# Fitting an antibody to a SPOR domain protein

The target is a SPOR domain-containing protein from Alphaproteobacteria: MAAPAPARVTRAPIEPPASGYALVVDGQIKTEFKTKDRALKAARDLKTSFPMLQVKIFNAEEKRNEKIELAEA

The starting binder is an antibody Fv with two chains, VH and VL: VH: EVQLVESGGGLVQPGGSLRLSCAASGFTVSSYGMHWVRQAPGKGLEWVGALDSDGDEYYNSNLKSRFTISRDTSKNTVYLQMNSLRAEDTAVYYCARSRTPYVPGLIAYWGQGTLVTVSS VL: DIQMTQSPSSLSASVGDRVTITCRASESISMLLSWYQQKPGKAPKLLIYNADYLESGVPSRFSGSGSGTDFTLTISSLQPEDFATYYCKQTLSNSLTFGQGTKVEIK

The two are predicted to dock like this:
Amino acid sequence: MAAPAPARVTRAPIEPPASGYALVVDGQIKTEFKTKDRALKAARDLKTSFPMLQVKIFNAEEKRNEKIELAEA
Amino acid sequence: EVQLVESGGGLVQPGGSLRLSCAASGFTVSSYGMHWVRQAPGKGLEWVGALDSDGDEYYNSNLKSRFTISRDTSKNTVYLQMNSLRAEDTAVYYCARSRTPYVPGLIAYWGQGTLVTVSS
Amino acid sequence: DIQMTQSPSSLSASVGDRVTITCRASESISMLLSWYQQKPGKAPKLLIYNADYLESGVPSRFSGSGSGTDFTLTISSLQPEDFATYYCKQTLSNSLTFGQGTKVEIK
Repeated sequence: MAAPAPARVTRAPIEPPASGYALVVDGQIKTEFKTKDRALKAARDLKTSFPMLQVKIFNAEEKRNEKIELAEA
Repeated sequence: EVQLVESGGGLVQPGGSLRLSCAASGFTVSSYGMHWVRQAPGKGLEWVGALDSDGDEYYNSNLKSRFTISRDTSKNTVYLQMNSLRAEDTAVYYCARSRTPYVPGLIAYWGQGTLVTVSS
Repeated sequence: DIQMTQSPSSLSASVGDRVTITCRASESISMLLSWYQQKPGKAPKLLIYNADYLESGVPSRFSGSGSGTDFTLTISSLQPEDFATYYCKQTLSNSLTFGQGTKVEIK
């Protein structure tokens, strides 16, 4: 007995987290942190190890990215 | 309630093909990172591949030419197509879901697994 | 691919012992490491993510530490239900990799 196909349900786009800080590497969210200090430490470690990566921290409460740059030598 | 139920495992001859299914409930498969992870008897976990919410496919480099991950959103089901099977592909295959919609690589929910045996 | 190497491969310990398992990445993964527990005949269970964040419902005797390439999972006082195999996994790369596992046996 074949069941009819259900109607396709359109869902809303994936939203970033509502709170906390997401670590974004080359446009992909890799993890989340509860505090900015933890997120910044992780992001700076990555940028130091891989300077060519585009590393950002997304602040969920302000809905804003912060790009991570190394200090000029 | 998040549930993942794998099916389609069984005995298959070397060189054969098999498609595994992962029926999901309690969430929409297209909203999360969906993964396949396998474990040969007595061995460790080996990531097979993933399909993220954007529909991008990622594969273990050692397996990518023979395995394809896909989904059918209307059935809320993820598939693993396995071709040119070899004895070393014998394993329990787990379907898994990311912890949250927005971090696709962080696996947190697992099915019970389905056994694939490749033997003549 | 980023290789994840666990040490030791297996260990035996008594109830109440402090157990330490290490995981080394072939290149820096910052804090993008998770730990999983797998009991015989069952699917893995997430214990720790972001190197040291304890997943909800995981006992506080479990802890994680490390950043970069060297990571540690610690069980402060081993319990009989902690008999299991433990795996680390990196999530920096889009090609995820697990360590080979550490089997913990209770004496």

The site spans a target strand around Lys30, Thr31 and Glu32, a helix carrying Arg38, Ala42 and Leu46, and a loop containing Ile14 and Pro17. At the start, VL lies against the helix and strand, while VH meets the strand and loop. Numbering is sequential along each chain; antibody residues are marked VH or VL, and unmarked ones belong to the target.

Nothing here is measured: every structure and outcome comes from a prediction model. Each design makes one change to the template, the best design so far.

## VL against the helix and strand

What does VL Ile29Lys do to a CDR-L1 residue that only grazes Leu46? The design is predicted to bind more weakly, and the model cannot place it reliably. So faint a contact explains little; the isoleucine may instead support its own loop, a job lysine would do poorly.

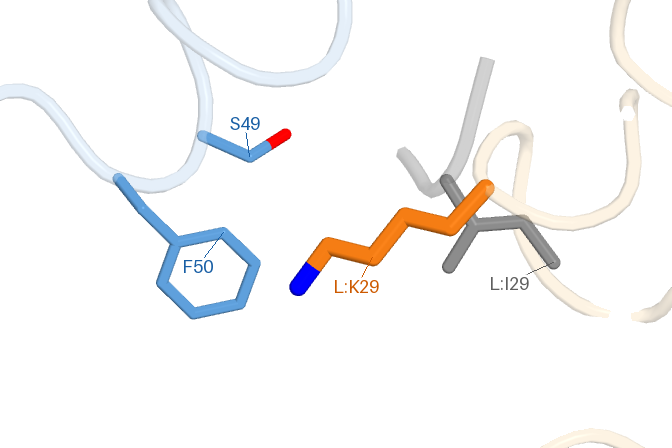
VL Ile29Lys near Ser49 and Phe50, with the old side chain gray, the new one orange and target residues blue. Throughout, dashed lines are the polar contacts of just the one model drawn; the text follows the consensus of the predictions, so the two can differ.

How does VL Tyr53Gln fare in CDR-L2, where the ring rests against Arg38? Predicted binding is about the same, so the template stays. Glutamine just brushes Glu32 and Lys34, suggesting that the ring's contact with Arg38 is dispensable.

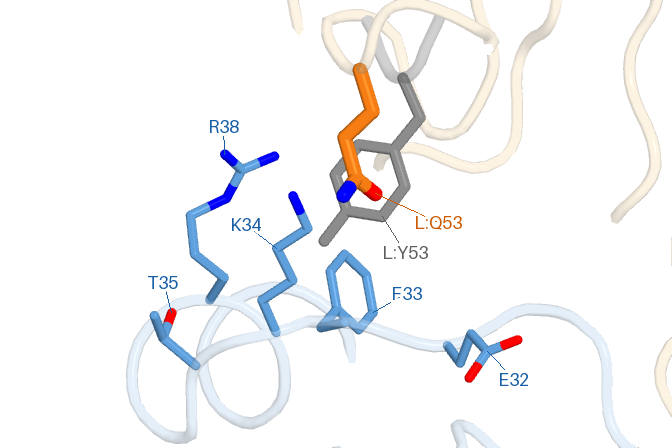
VL Tyr53Gln beside Glu32, Lys34 and Arg38.

Next door, what happens when VL Asp52Glu lengthens the acid that forms a salt bridge with Arg38? It makes no real difference to predicted binding, and the change is not kept. The bridge survives, although VL Tyr53 leaves Arg38 and VH Ser53 leaves Ile14. Charge seems to matter more here than exact reach.

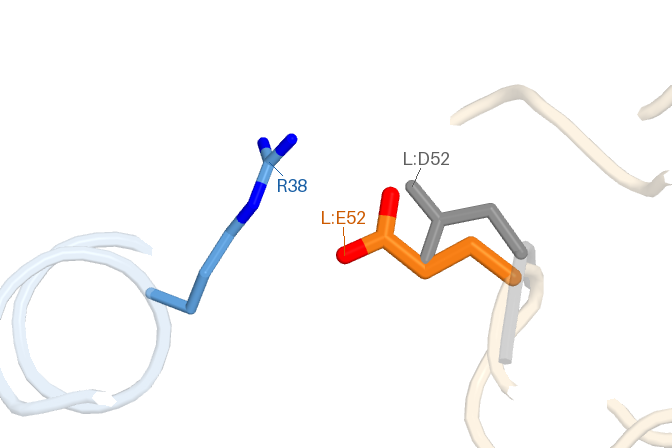
VL Asp52Glu with Arg38.

VL Asn50 lies against Thr31 and hydrogen-bonds to both that residue and the Glu32 backbone, so what follows from VL Asn50Glu? The result is a poorer predicted binder with no dependable pose. Glutamate is longer, cannot donate hydrogen bonds and brings negative charge near Glu32, any of which could spoil the fit.

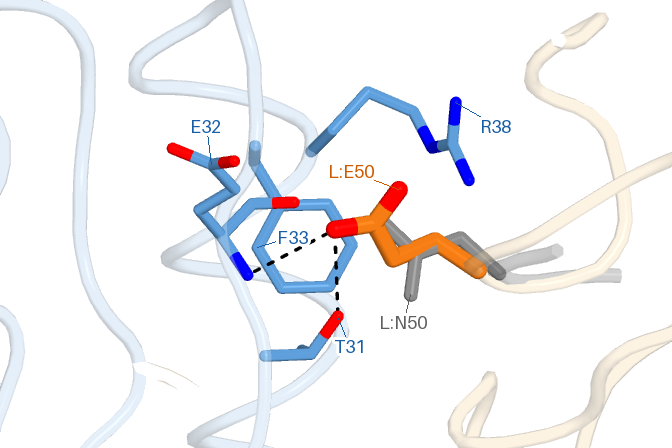
VL Asn50Glu among Thr31, Glu32, Phe33 and Arg38.

In CDR-L3, VL Leu92 sits against Leu46 and Phe50 while its backbone bonds to Lys30; how does VL Leu92Phe compare? It is predicted to bind more weakly, and its placement is uncertain. Both side chains are hydrophobic, so the likely problem is the size and rigidity of the ring.

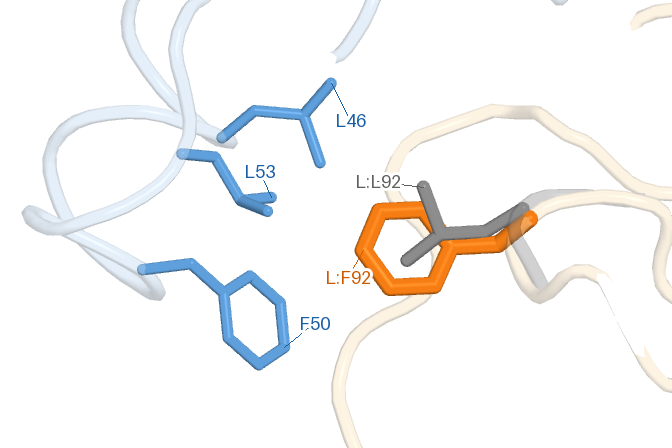
VL Leu92Phe near Leu46 and Phe50.

What about VL Leu32Gln, at a CDR-L1 position nestled against Leu23, Lys30 and Thr31? Predicted binding weakens, and no convincing complex emerges. Leucine probably makes a close nonpolar fit here, which an amide would struggle to reproduce.

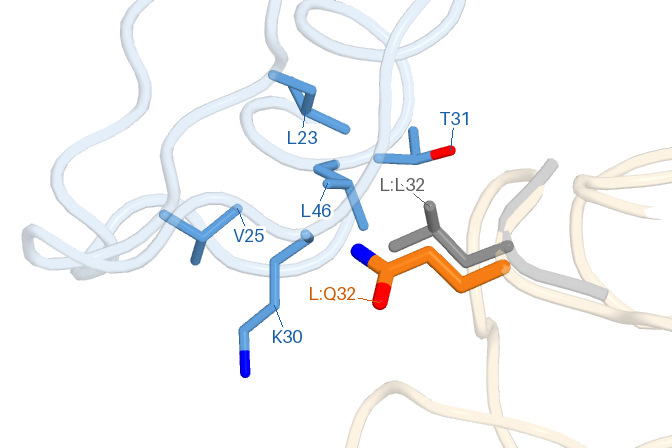
VL Leu32Gln laid onto the template's pose, near Leu23, Lys30 and Thr31.

And if VL Leu32Arg replaces that same leucine on Leu23, Lys30 and Thr31? This too is a poorer predicted binder, without a trustworthy pose. Arginine is long and would put positive charge beside Lys30, so it plausibly misses on both shape and chemistry.

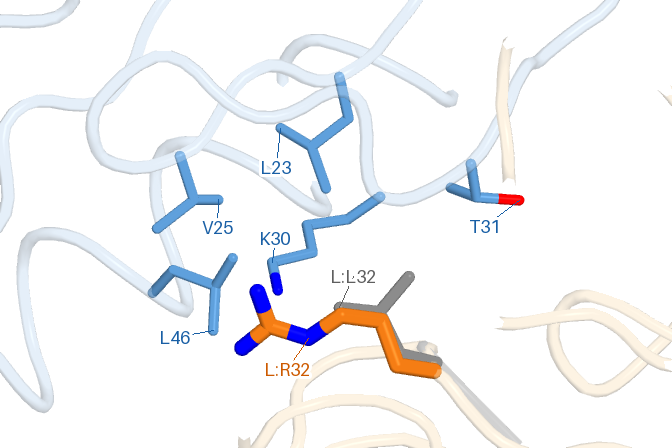
VL Leu32Arg laid onto the template's pose, near Leu23, Lys30 and Leu46.

## CDR-H1, CDR-L1 and CDR-H3

What does VH Thr28Gly do in CDR-H1, where the threonine has no lasting contact with the target? Predicted binding holds level, and the template is unchanged. Glycine makes no steady contact either. Elsewhere, VL Met31 picks up Lys41 while VH Ser53 and VH Pro101 release Ile14, apparently with little net effect.

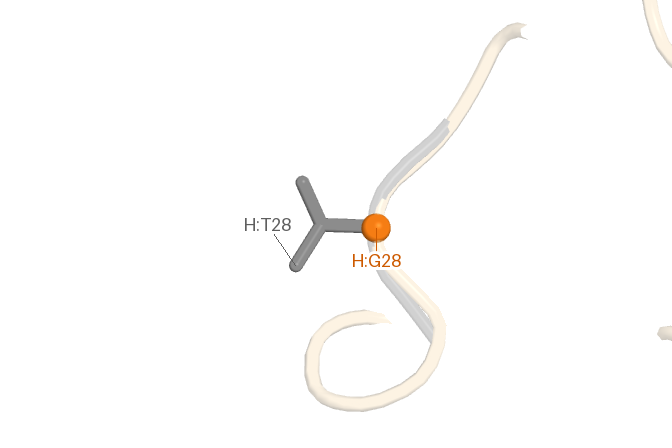
VH Thr28Gly, with the old binder laid onto the new pose and no target residue near enough to draw.

Back at the isoleucine that skims Leu46, how does VL Ile29Arg turn out? The design is predicted to bind more weakly, with no clear docking position. Two long, positive side chains have now given the same result, consistent with a structural role for the compact hydrophobic original.

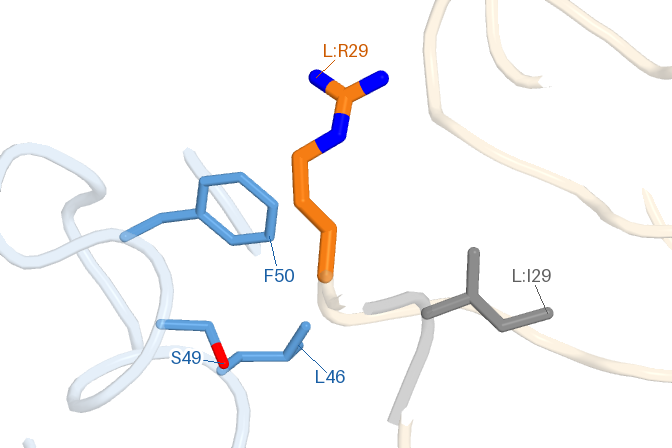
VL Ile29Arg laid onto the template's pose, near Leu46, Ser49 and Phe50.

In CDR-H3, what comes of VH Tyr102Thr, which removes a ring lying against Pro17 and Glu32? This design is predicted to bind more tightly and becomes the template. Threonine keeps the Pro17 contact and hydrogen-bonds to Glu32. VL Met31 gains Lys41, while VH Pro101 loses Ile14 and VL Tyr53 loses Arg38. A small side chain with a hydroxyl may simply sit more comfortably between the target's loop and strand.

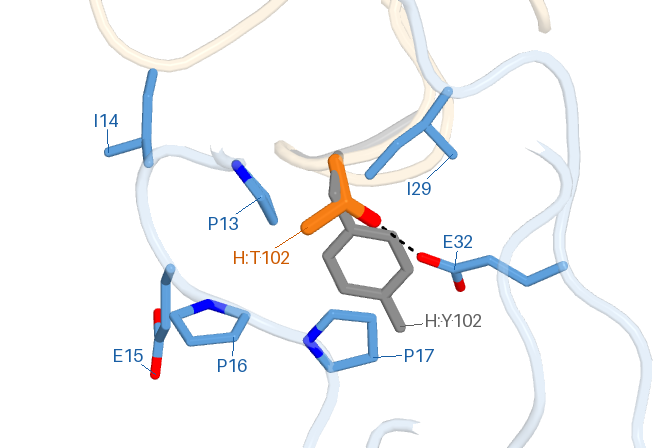
VH Tyr102Thr among Glu15, Pro16, Pro17, Ile29 and Glu32.

## The central strand and its neighbours

On this template, what does VL Leu32Phe make of the leucine's place against Leu23, Lys30 and Thr31? It is a much poorer predicted binder, and the model finds no firm pose. Polar, charged and aromatic replacements have all lost ground, so the spot seems to require leucine's shape as well as its nonpolar character.

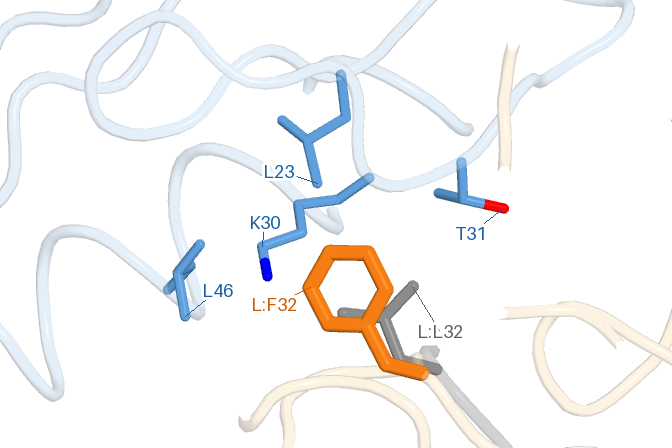
VL Leu32Phe beside Leu23, Lys30, Thr31 and Leu46.

What is the effect of VL Leu92Trp, where the leucine now touches Leu46 and still bonds to Lys30 through its backbone? Predicted binding falls sharply, with no reliable placement. As with phenylalanine, a bulky ring probably crowds the helix and may pull the backbone away from Lys30.

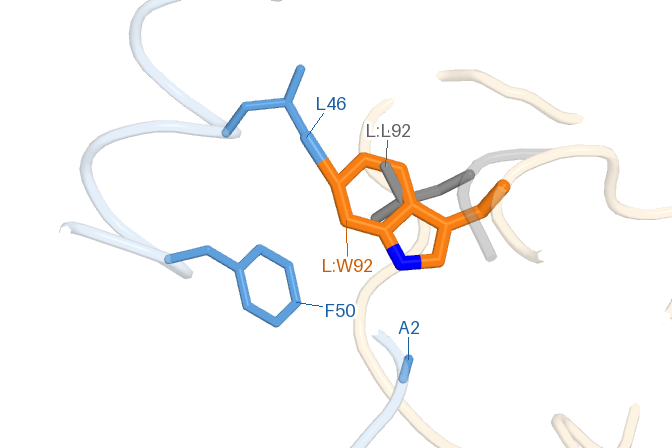
VL Leu92Trp near Leu46 and Phe50.

VH Pro104 in CDR-H3 leans on Gln28, so where does VH Pro104Val lead? The two designs are predicted to bind about equally well, and proline stays. Valine only just reaches Ile29, which VH Thr102 now also contacts. The loop appears not to depend on proline's stiffness.

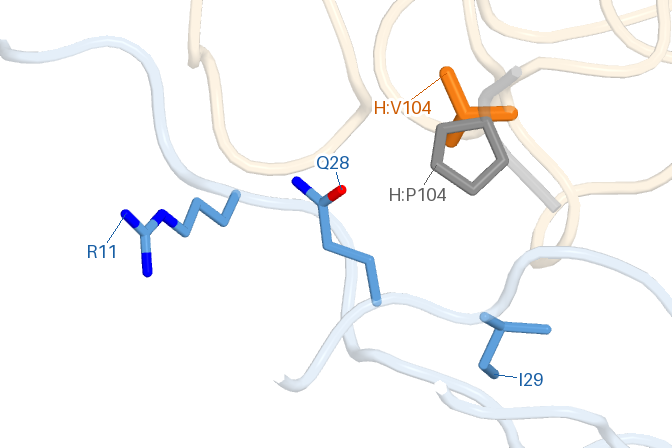
VH Pro104Val near Arg11, Gln28 and Ile29.

How does VL Asn50Leu do in place of the amide that bonds to Thr31 and the Glu32 backbone? It is predicted to bind far more weakly, and its pose is unresolved. Leucine is similar in size but has no side-chain hydrogen bonds to offer. Together with the glutamate result, this points to a need for a short, neutral, polar group.

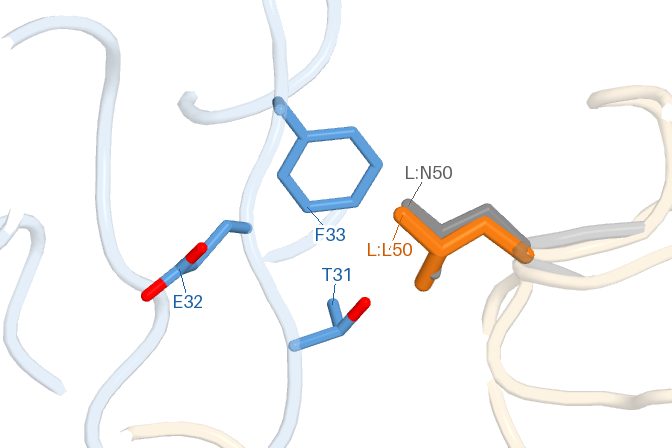
VL Asn50Leu laid onto the template's pose, beside Thr31, Glu32 and Phe33.

## The flanking helix and loop

What happens when VL Asp52Met replaces the salt-bridge partner of Arg38? The design is a far poorer predicted binder that the model cannot dock with confidence. Methionine is neutral and cannot form the bridge. Since glutamate was tolerated, the missing negative charge is the likeliest cause.

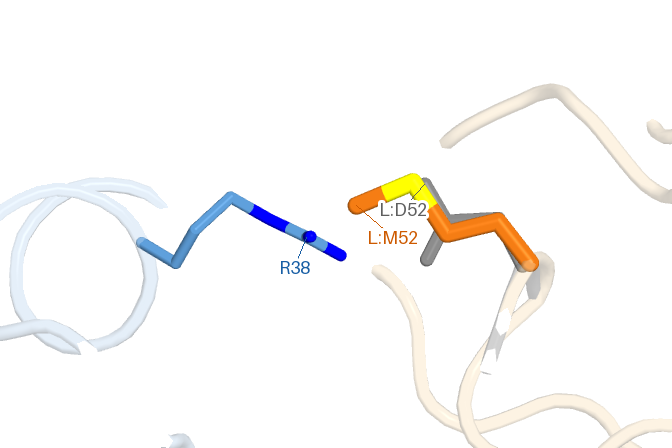
VL Asp52Met laid onto the template's pose, with Arg38.

The other chain has an aspartate at the same number, in CDR-H2, that scarcely reaches Gln28; what does VH Asp52Trp do there? It is predicted to bind much more tightly and becomes the new template. Tryptophan settles against Ile14, and both VH Ser53 and VH Asp54 gain hydrogen bonds to the Ala12 backbone. VH Thr100 takes over the bond to Glu32 from VH Thr102, and VL Glu27 loses Phe50. The broad ring probably covers Ile14 and helps hold the target's loop where the backbones can pair.

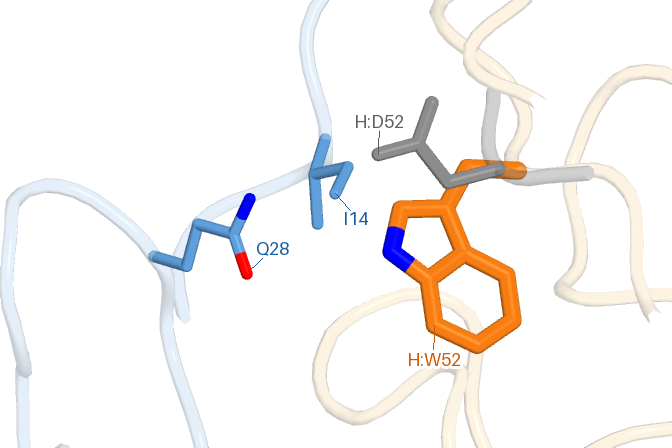
VH Asp52Trp with Ile14 and Gln28.

In CDR-L1, VL Met31 now rests on Lys41 and Ala42, so how does VL Met31Leu compare? It gives a better predicted binder and is carried forward. Leucine keeps both contacts and adds Phe33 and Arg38, though VH Pro104 loses a contact with Ile14 and VL Leu32 one with Leu23. Its branched shape likely fills the space between helix and strand better than flexible methionine.

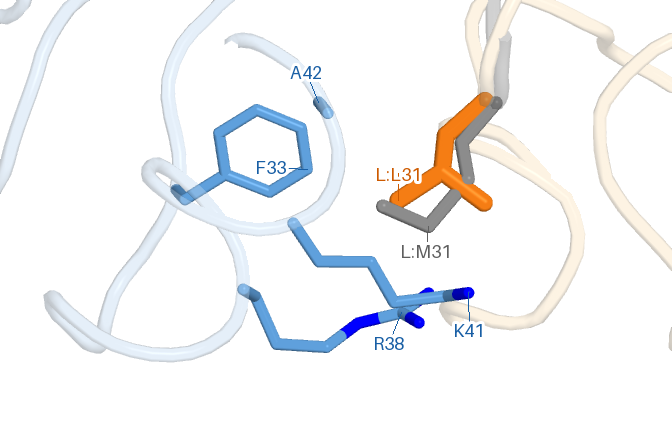
VL Met31Leu among Phe33, Arg38, Lys41 and Ala42.

What does reversing a charge with VH Asp56Arg do at a CDR-H2 position with no stable target contact? Predicted binding is essentially unchanged, and the change is left out. Arginine finds no steady partner either, which may be why its charge matters little. VL Leu32 regains Leu23, with no evident benefit.

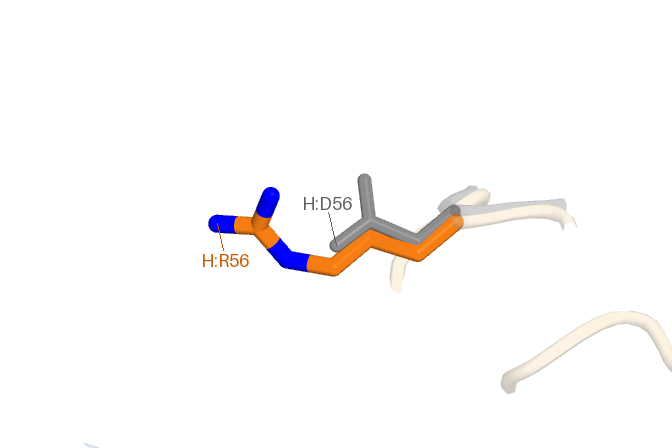
VH Asp56Arg, with no target residue close enough to draw.

## What this target wants

The best design carries VH Tyr102Thr, VH Asp52Trp and VL Met31Leu. It has a confidently modelled interface and is predicted to bind far more tightly than the starting antibody.

Its sequence is: VH: EVQLVESGGGLVQPGGSLRLSCAASGFTVSSYGMHWVRQAPGKGLEWVGALWSDGDEYYNSNLKSRFTISRDTSKNTVYLQMNSLRAEDTAVYYCARSRTPTVPGLIAYWGQGTLVTVSS VL: DIQMTQSPSSLSASVGDRVTITCRASESISLLLSWYQQKPGKAPKLLIYNADYLESGVPSRFSGSGSGTDFTLTISSLQPEDFATYYCKQTLSNSLTFGQGTKVEIK

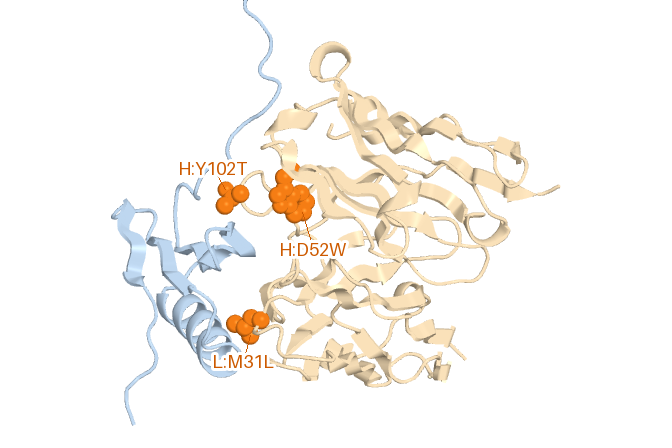
The whole final complex, with the target pale blue, the binder pale orange and the side chains that differ from the start as orange spheres.

Along the strand and helix, the predictions favor a close fit from modestly sized side chains. That means leucine at VL 31 between Phe33 and the helix, at VL 32 against Lys30 and Thr31, and at VL 92 against Leu46, with isoleucine retained at VL 29. They also favor asparagine at VL 50 to hydrogen-bond with the strand, and an acid at VL 52 to pair with Arg38.

On the loop side, the preference is for a large aromatic at VH 52 over Ile14, accompanied by backbone hydrogen bonds from CDR-H2 to Ala12, and a small threonine at VH 102 beside Pro17 and Glu32. VH 28, VH 56, VH 104 and VL 53 each tolerate the one alternative tried.

The predictions argue against rings at VL 32 and VL 92, polar or charged groups at VL 32, long positive side chains at VL 29, and giving up either the amide at VL 50 or the charge at VL 52.